The target is translation initiation factor 3 C-terminal domain-containing protein.

Target sequence: MDLKELKMGYNIDVHDYSVRLKAAQKFLKDGDKVKVIVNLKGRENEFRAKAVELLKQFQIDVGELATLEGKNFKDRNMFIVLVPNKILLQKAQDQPKEND

Starting antibody Fv, with heavy and light chains each numbered sequentially: VH: EVQLVESGGGLMRPGGSLKLSCAASGFTISNYWMSWVRQTPEKRLEWVAYIGLGDDNIYYADTEKGRFTISRDNAKNTLYLQLSSLKIEDTAMYYCVRLGTVVHTTYYWGQGTSVTVSS VL: DIKMTQSPSSMYASLGERVTFTCKASQDIVSWVSWFQQRPGKSPKTLIYRASNLADGVPSRFSGSGSGQDYSLTISSLEYEDMGVYFCLQDVLDPQTFGGGTKLELK

Co-folded model of the target and the binder:
């Protein structure tokens, strides 16, 4: 299990965002941790909230592939750490597979 | 069903220490971010601490600066808050809270345990 | 810290009335707001998350809306069981901060 890093600006465009999302999904399926980083220019609260929204949206878009291990929203290098979702793995082991 | 049952509150003098417990049932505590939130006598709600999925993913409010320690025992499915160097302003009802996921951010609150700090 | 302002601090309403609670953030919180109900003598209960999503088991008479700095919680037709204090919370920046609450009382 490796730690992969993905970096974004808070104003990242849709295409570049999609590229990073696909990379994260691949890394997570491979069993790797993914650290998603947004660097802030300056420390204005408006930019910080937008960066957090971007990171939260990224976690939503990764979906059930990952759970949130940790975060840092206080520094200029803001980040989340995503790990492969063991909750989903536990649920699949506990449920009949008739519905799949 | 999700249940959170806090215990360990009481009446303390300033400078004392107290360890609060939160017994969780209906879910596995190590799979969720957990939190302590307190409600003052003035009914204001204040965040105290979070603990994430890893033991080193711990976050504290600045006002508790080095006096409180959040922890959990996954084998007992129990969350803890160690209160030290208690002050009168720490008087509150302390709630154990299971935080939601980013997709479903529903907070589940315990019943609370009362801490009173007075001379 | 992001300040969450709830007004009014108390309101009075009759059964069957439409009731609206407001919450204003000191900066854009990008819809990362939750609403909680605290009945007398009880712990808080989640009603709404991410501004407009109804939590499981919450009656459909509750709804949430808003964007930017301004958010609302609405009860479409007030029932007796809805008496209590309503709190908002922002979860976009640390520390998480709660509004001061709005107490709902029967007229």
């Amino acid at each position: 299990m490796d730690l992969k890093e993905l970096k974004m600006g808070y104003n990242i465009d849709v295409h570049d965002y999609s590229v990073r999302l696909k990379a994260a999904q691949k890394f997570l399926k491979d069993g790797d941790k993914v650290k998603v980083i947004v660097n802030l220019k300056g420390r204005e609260n408006e930019f910080r909230a937008k960066a957090v929204e971007l990171l939260k949206q990224f976690q939503i878009d990764v979906g059930e592939l990952a759970t949130l291990e940790g975060k840092n929203f206080k520094d200029r290098n803001m980040f989340i750490v995503l790990v492969p979702n063991k909750i989903l793995l536990q649920k699949a082991q506990d449920q009949p597979k008739e519905n799949d | 069903e999700v249940q959170l049952v806090e215990s360990g509150g009481g009446l303390m003098r300033p400078g004392g220490s107290l360890k609060l417990s939160c017994a969780a049932s209906g879910f596995t505590i190590s799979n969720y971010w957990m939190s302590w939130v307190r409600q003052t006598p003035e009914k204001r709600l204040e965040w105290v601490a979070y603990i994430g999925l890893g033991d080193d993913n711990i976050y504290y409010a600045d006002t508790e600066k080095g006096r409180f320690t959040i922890s959990r025992d996954n084998a007992k499915n129990t969350l803890y808050l160690q209160l030290s160097s208690l002050k009168i302003e720490d008087t509150a009802m302390y709630y154990c809270v299971r935080l939601g996921t980013v997709v479903h951010t529903t907070y589940y609150w315990g019943q609370g345990t009362s801490v009173t700090v007075s001379s | 810290d992001i300040k969450m302002t709830q007004s009014p601090s108390s309101m009075y309403a009759s059964l069957g009335e439409r009731v609206t609670f407001t919450c204003k953030a000191s900066q854009d919180i990008v819809s990362w707001v939750s609403w909680f109900q605290q009945r007398p003598g009880k712990s808080p209960k989640t009603l709404i998350y991410r501004a407009s999503n109804l939590a499981d088991g919450v009656p459909s008479r509750f709804s949430g809306s808003g964007s930017g700095q301004d958010y609302s919680l609405t009860i479409s037709s007030l029932e007796y069981e809805d008496m209590g204090v309503y709190f908002c919370l922002q979860d976009v920046l640390d520390p998480q901060t709660f509004g001061g609450g709005t107490k709902l009382e029967l007229k």

Nothing here comes from an assay; every structure and every effect on binding is a model's prediction.

Would heavy Asn31His and Trp33Tyr, both in CDR-H1, make the binder better?

Prediction: Probably not; it looks worse, so the starting design remains the baseline. Heavy Trp33 lies along target Leu68 to Lys71 and hydrogen-bonds to the Leu68 backbone. Tyrosine bonds to the target's Glu69 and Gly70 backbone instead and loses Lys71, suggesting that the larger indole covers this strand better. Heavy position 31 only grazes the target either way.

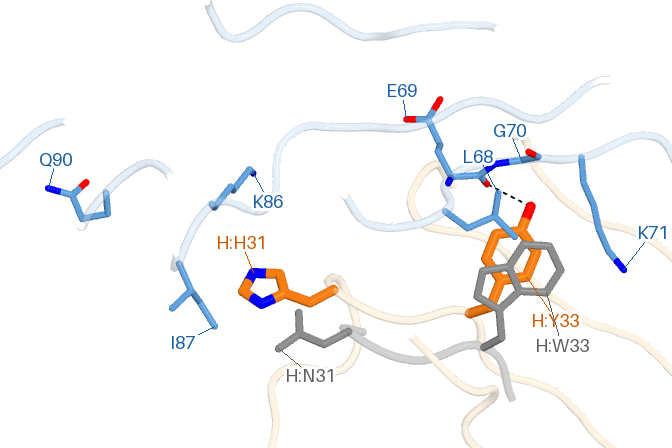
Heavy Trp33Tyr and Asn31His near target Leu68 to Lys71 and Ile87, with old side chains gray, new ones orange and target residues blue. Each close-up shows one of several predicted models, with close polar atoms joined by dashes; the text goes by what most predictions agree on, which may be fewer bonds.

After light Val30Arg and Asp91Tyr, does the binder attach better than before?

Prediction: No, it is expected to attach far less well. In the baseline, light Val30 rests against target Glu53, and the light Asp91 backbone bonds to target Lys56. Arginine might seem a good partner for glutamate, but the variant cannot be placed reliably, so contacts do not show which bulkier residue is at fault.

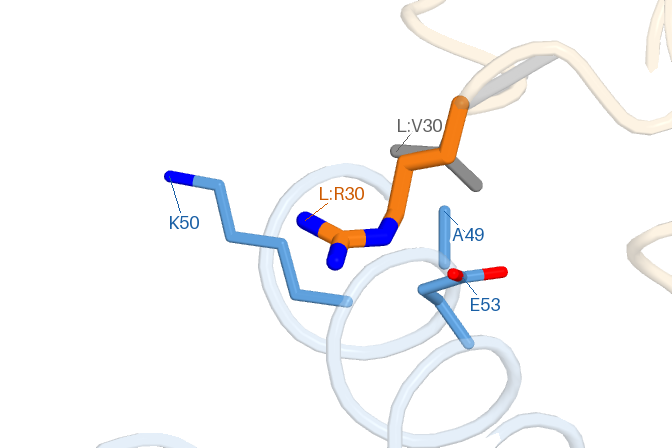
Light Val30Arg, overlaid on the baseline pose, near target Ala49, Lys50 and Glu53.

Consider heavy Asn31Asp and Gly52Glu with light Leu93Tyr. Do they raise, lower or preserve binding?

Prediction: They lower modelled binding. Light Leu93 in CDR-L3 leans on target Arg48, while heavy Asn31 and Gly52 skim target Lys86 and Glu69, respectively. A new glutamate near Glu69 could be repelled, though without a dependable pose this is conjecture.

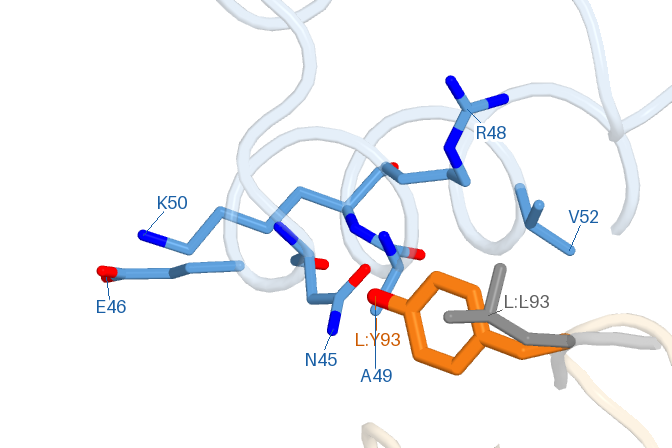
Light Leu93Tyr, overlaid on the baseline pose, near target Arg48 and Ala49.

Would heavy His104Glu and light Gln27Tyr make the binder better?

Prediction: Probably, yes, and this variant becomes the baseline. Light Gln27 in CDR-L1 hardly reaches target Ala49. Tyrosine lies against target Glu46 and Ala49 and hydrogen-bonds to the backbone of Asn45 and Glu46, so a ring with a polar tip seems to suit this spot. Light Asp94 gains bonds to target Phe73, while light Trp32 loses its bond to target Glu53. Heavy position 104 has no lasting contact before or after, though it may contribute indirectly.

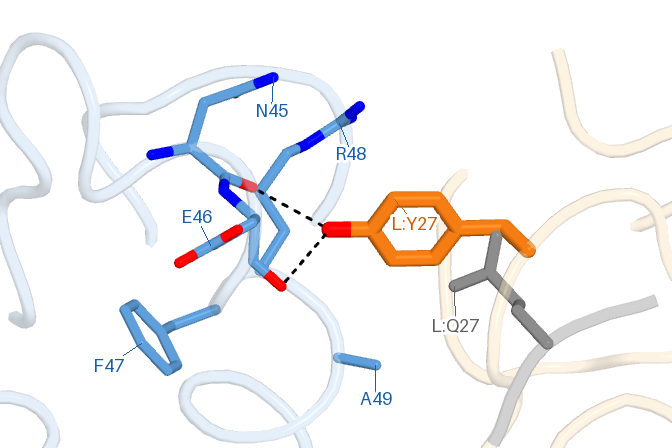
Light Gln27Tyr beside target Asn45 to Ala49.

With heavy Trp33Phe and light Arg50Met and Asp91Trp, does the binder attach better?

Prediction: No, its computed attachment is far poorer, and no trustworthy pose emerges. Phenylalanine lacks the ring NH that lets heavy Trp33 bond to target Leu68. Tryptophan adds bulk where light Asp91 meets target Lys56, and methionine removes a charge on the fringe near target Ile60. Any of these could matter.

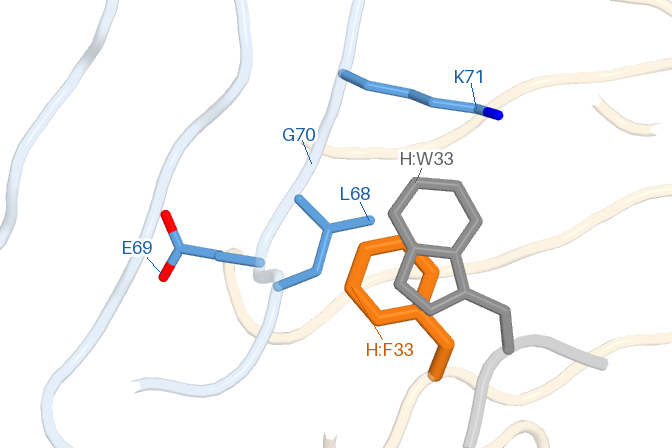
Heavy Trp33Phe with target Leu68 to Lys71.

Consider heavy Ile58Thr with light Val30Tyr and Val92Ile. Is binding raised, lowered or preserved?

Prediction: Modelled binding rises, and all three substitutions enter the baseline. Light Tyr30 keeps valine's contacts with target Ala49 and Glu53 and adds Lys50. Light Ile92 extends from target Ala49 and Val52 to Glu53 and Lys56. Fuller coverage of this helix plausibly outweighs the loss of light Tyr27's hydrogen bonds. Heavy position 58 stays out of steady contact.

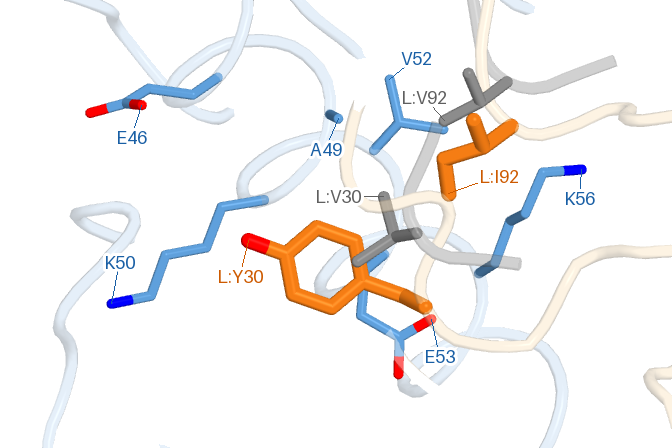
Light Val92Ile and Val30Tyr with target Ala49, Lys50, Val52, Glu53 and Lys56.

Would heavy Glu104Lys with light Tyr30Val and Asp94Tyr make the binder better?

Prediction: Probably not; it looks far worse. Light Asp94 forms a salt bridge with target Lys71, whereas neutral tyrosine settles against target Lys74. The binder shifts, heavy Asp62 loses its bridge to that same Lys74, and light Val30 retains only target Glu53. Heavy Lys104 makes no stable contact, but trading away two acids probably suits this lysine-rich surface poorly.

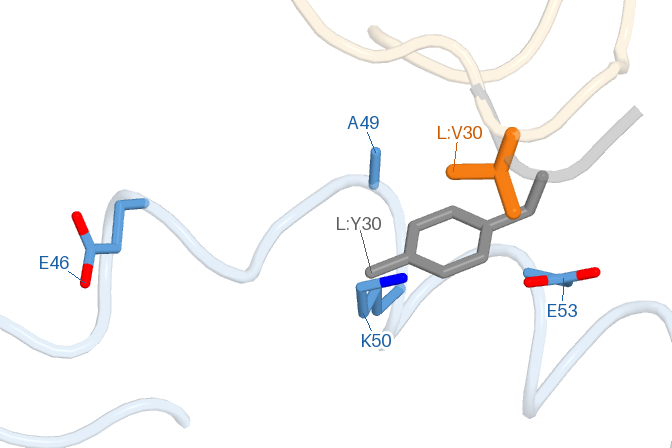
Light Tyr30Val near target Ala49, Lys50 and Glu53.

After light Tyr27Asn, Trp32Lys and Leu93Ser, does the binder attach better?

Prediction: No, it is expected to attach much less well. In the baseline, light Trp32 bonds to target Glu53 and covers Lys56 and Ile60, light Leu93 meets target Arg48 and Ala49, and light Tyr27 touches target Asn45. The polar replacements likely strip away packing surface, although the variant's placement is too uncertain to confirm it.

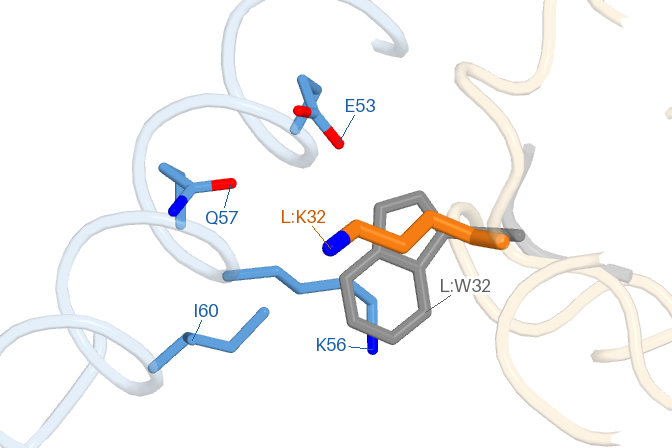
Light Trp32Lys, overlaid on the baseline pose, near target Glu53, Lys56 and Ile60.

Consider heavy Thr101Ser and Val103Ala with light Ile92Pro. Do they raise, lower or preserve binding?

Prediction: They lower computed binding sharply. Of light Ile92's helix contacts, proline keeps only target Val52. Neighbouring light Asp91 loses its backbone bond to target Lys56, perhaps because proline reshapes the loop. In CDR-H3, the shorter heavy Ala103 gives up target Ile60, while heavy position 101 holds no contact either way.

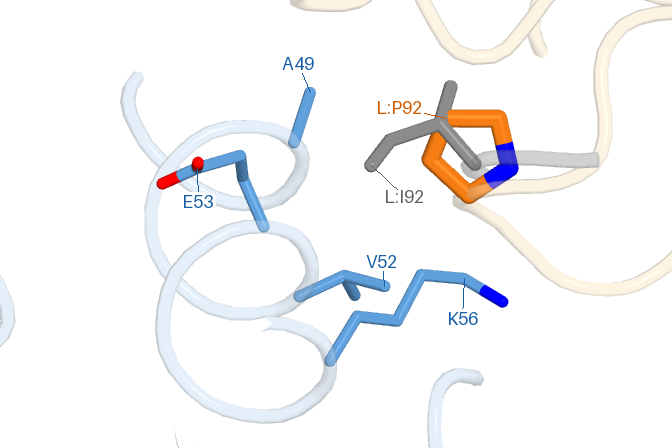
Light Ile92Pro with target Ala49, Val52, Glu53 and Lys56.

Would heavy Thr58Ile and Tyr107Ala with light Tyr30Val make the binder better?

Prediction: Probably not; it looks worse. Light Val30 falls short of target Lys50, and packing also lapses between heavy Tyr59 and target Lys71 and between light Leu93 and target Ala49. Neither substituted heavy position contacts the target steadily, which points toward the missing light-chain ring without isolating it.

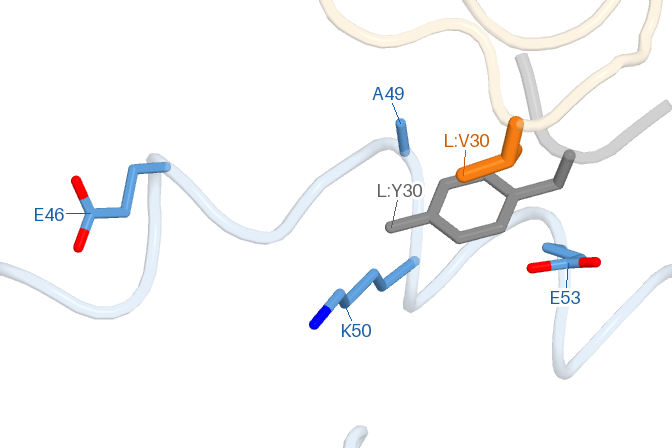
Light Tyr30Val beside target Glu46, Ala49, Lys50 and Glu53.

Given heavy Trp33Tyr and Val103Ile with light Tyr27His, does the binder attach better?

Prediction: No, it is modelled to attach less well. Heavy Tyr33 again lacks the bond to target Leu68, and here stops packing against Glu69 and Gly70. Heavy Ile103 meets target Gly63 instead of Ile60, light His27 lets go of target Asn45, and heavy Asp62 loses its salt bridge. The cost may be shared among these changes.

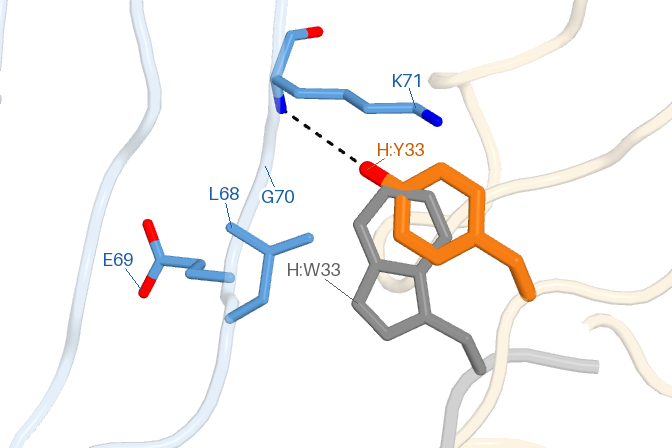
Heavy Trp33Tyr along target Leu68 to Lys71.

Consider light Tyr27Phe and Leu93Ser. Is binding raised, lowered or preserved?

Prediction: Expected binding falls steeply, with no reliable pose to inspect. Phenylalanine removes only a hydroxyl near target Asn45, while serine removes most of the side chain lying on target Arg48 and Ala49. Serine seems the likelier cause, since each variant that replaces light Leu93 fares badly, though always alongside other substitutions.

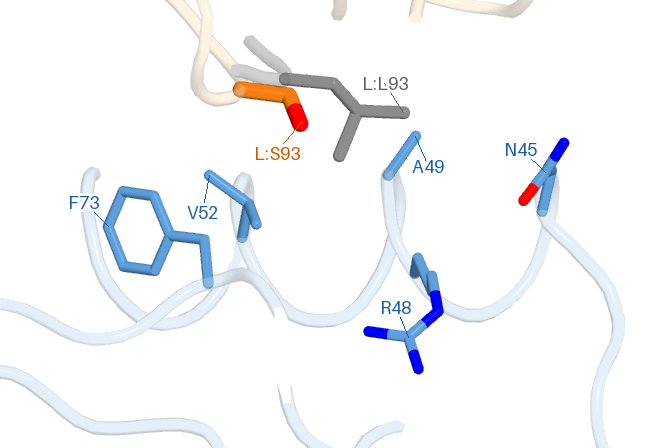
Light Leu93Ser, overlaid on the baseline pose, near target Arg48, Ala49 and Val52.

Would heavy Tyr50Asp and Thr106Ile with light Asp94Glu make the binder better?

Prediction: Probably, yes, and the baseline takes all three. Light Glu94 exchanges a salt bridge with target Lys71 for packing against Lys74. Heavy Asp50 only brushes target Lys71, where tyrosine packs, and heavy position 106 remains out of contact. These local changes do not readily explain the gain. It may come from CDR-H3, where heavy Arg98 now forms a salt bridge with target Glu98 and heavy Val102 meets target Asp100.

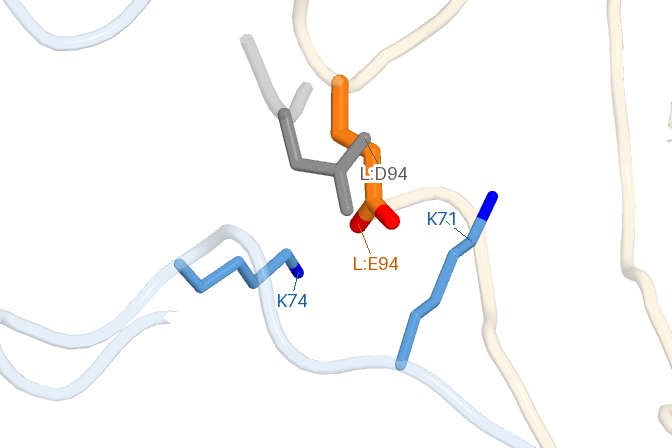
Light Asp94Glu with target Lys71 and Lys74.

After heavy Asp50Tyr and Tyr107Met with light Glu94Asp, does the binder attach better?

Prediction: No, it is expected to attach less well. Heavy Tyr107 now rests on target Asp100, a contact methionine fails to keep, and heavy Arg98's salt bridge also disappears. The two restored residues only graze target Lys71, so they apparently give little back.

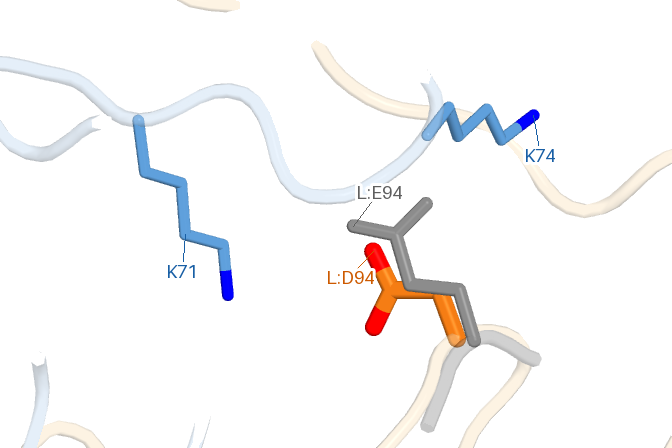
Light Glu94Asp with target Lys71 and Lys74.

Consider heavy Gly52Leu and Asn57Gln in CDR-H2. Do they raise, lower or preserve binding?

Prediction: They greatly lower modelled binding. Both positions touch the target strand only faintly before and after, yet the binder moves and heavy Trp33 loses its bond to target Leu68 and its contact with Gly70. New salt bridges from heavy Glu104 to target Lys56 and Lys71 do not compensate. Since the heavy Gly52Glu variant also suffers, this position may have little room for a side chain.

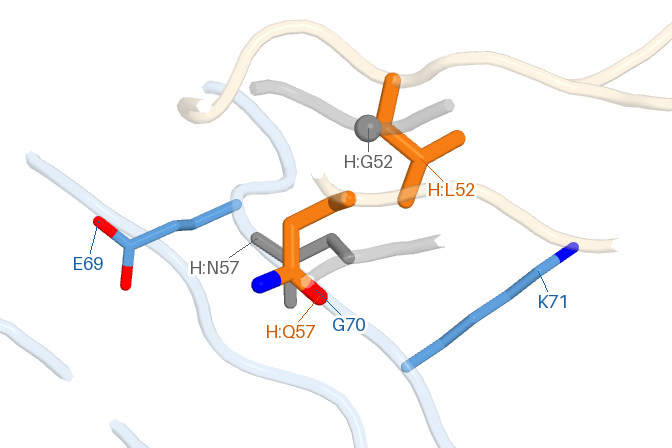
Heavy Asn57Gln and Gly52Leu near target Glu69, Gly70 and Lys71.

The best design, predicted to be far better than the start, carries heavy Tyr50Asp, Ile58Thr, His104Glu and Thr106Ile with light Gln27Tyr, Val30Tyr, Val92Ile and Asp94Glu.

Its sequence: VH: EVQLVESGGGLMRPGGSLKLSCAASGFTISNYWMSWVRQTPEKRLEWVADIGLGDDNTYYADTEKGRFTISRDNAKNTLYLQLSSLKIEDTAMYYCVRLGTVVETIYYWGQGTSVTVSS VL: DIKMTQSPSSMYASLGERVTFTCKASYDIYSWVSWFQQRPGKSPKTLIYRASNLADGVPSRFSGSGSGQDYSLTISSLEYEDMGVYFCLQDILEPQTFGGGTKLELK

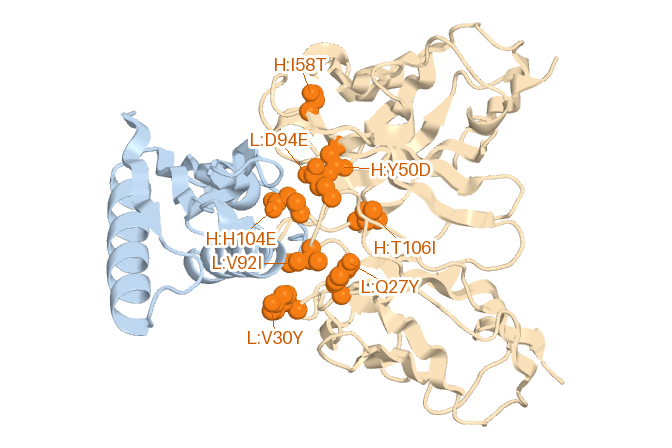
The final complex, with the target pale blue, the binder pale orange and side chains that differ from the start as orange spheres.

Because substitutions come in groups, individual preferences are inferences. Along the target helix from Arg48 to Ile60, the predictions favor aromatic light Tyr30 and Trp32, branched hydrophobic light Ile92 and Leu93, heavy Val103, and the backbone bond from light Asp91. Light Tyr27 accompanies a gain but has no steady contact in the final complex. On the target strand from Leu68 to Lys71, they favor heavy Trp33, supported by heavy Leu53 and Tyr59, with glycine kept at heavy 52.

Acidic heavy Asp62 and light Glu94 meet target Lys74, and heavy Glu104 ends up bonding to target Gln59. Toward the target's C-terminus, CDR-H1 engages Ile87 and Gln90, while heavy Arg98 and Tyr107 reach target Glu98 and Asp100. The predictions disfavor smaller rings at heavy 33, bulk at heavy 52 or light 91, proline at light 92, tyrosine in place of the acid at light 94, and smaller or more polar replacements for the side chains covering the helix.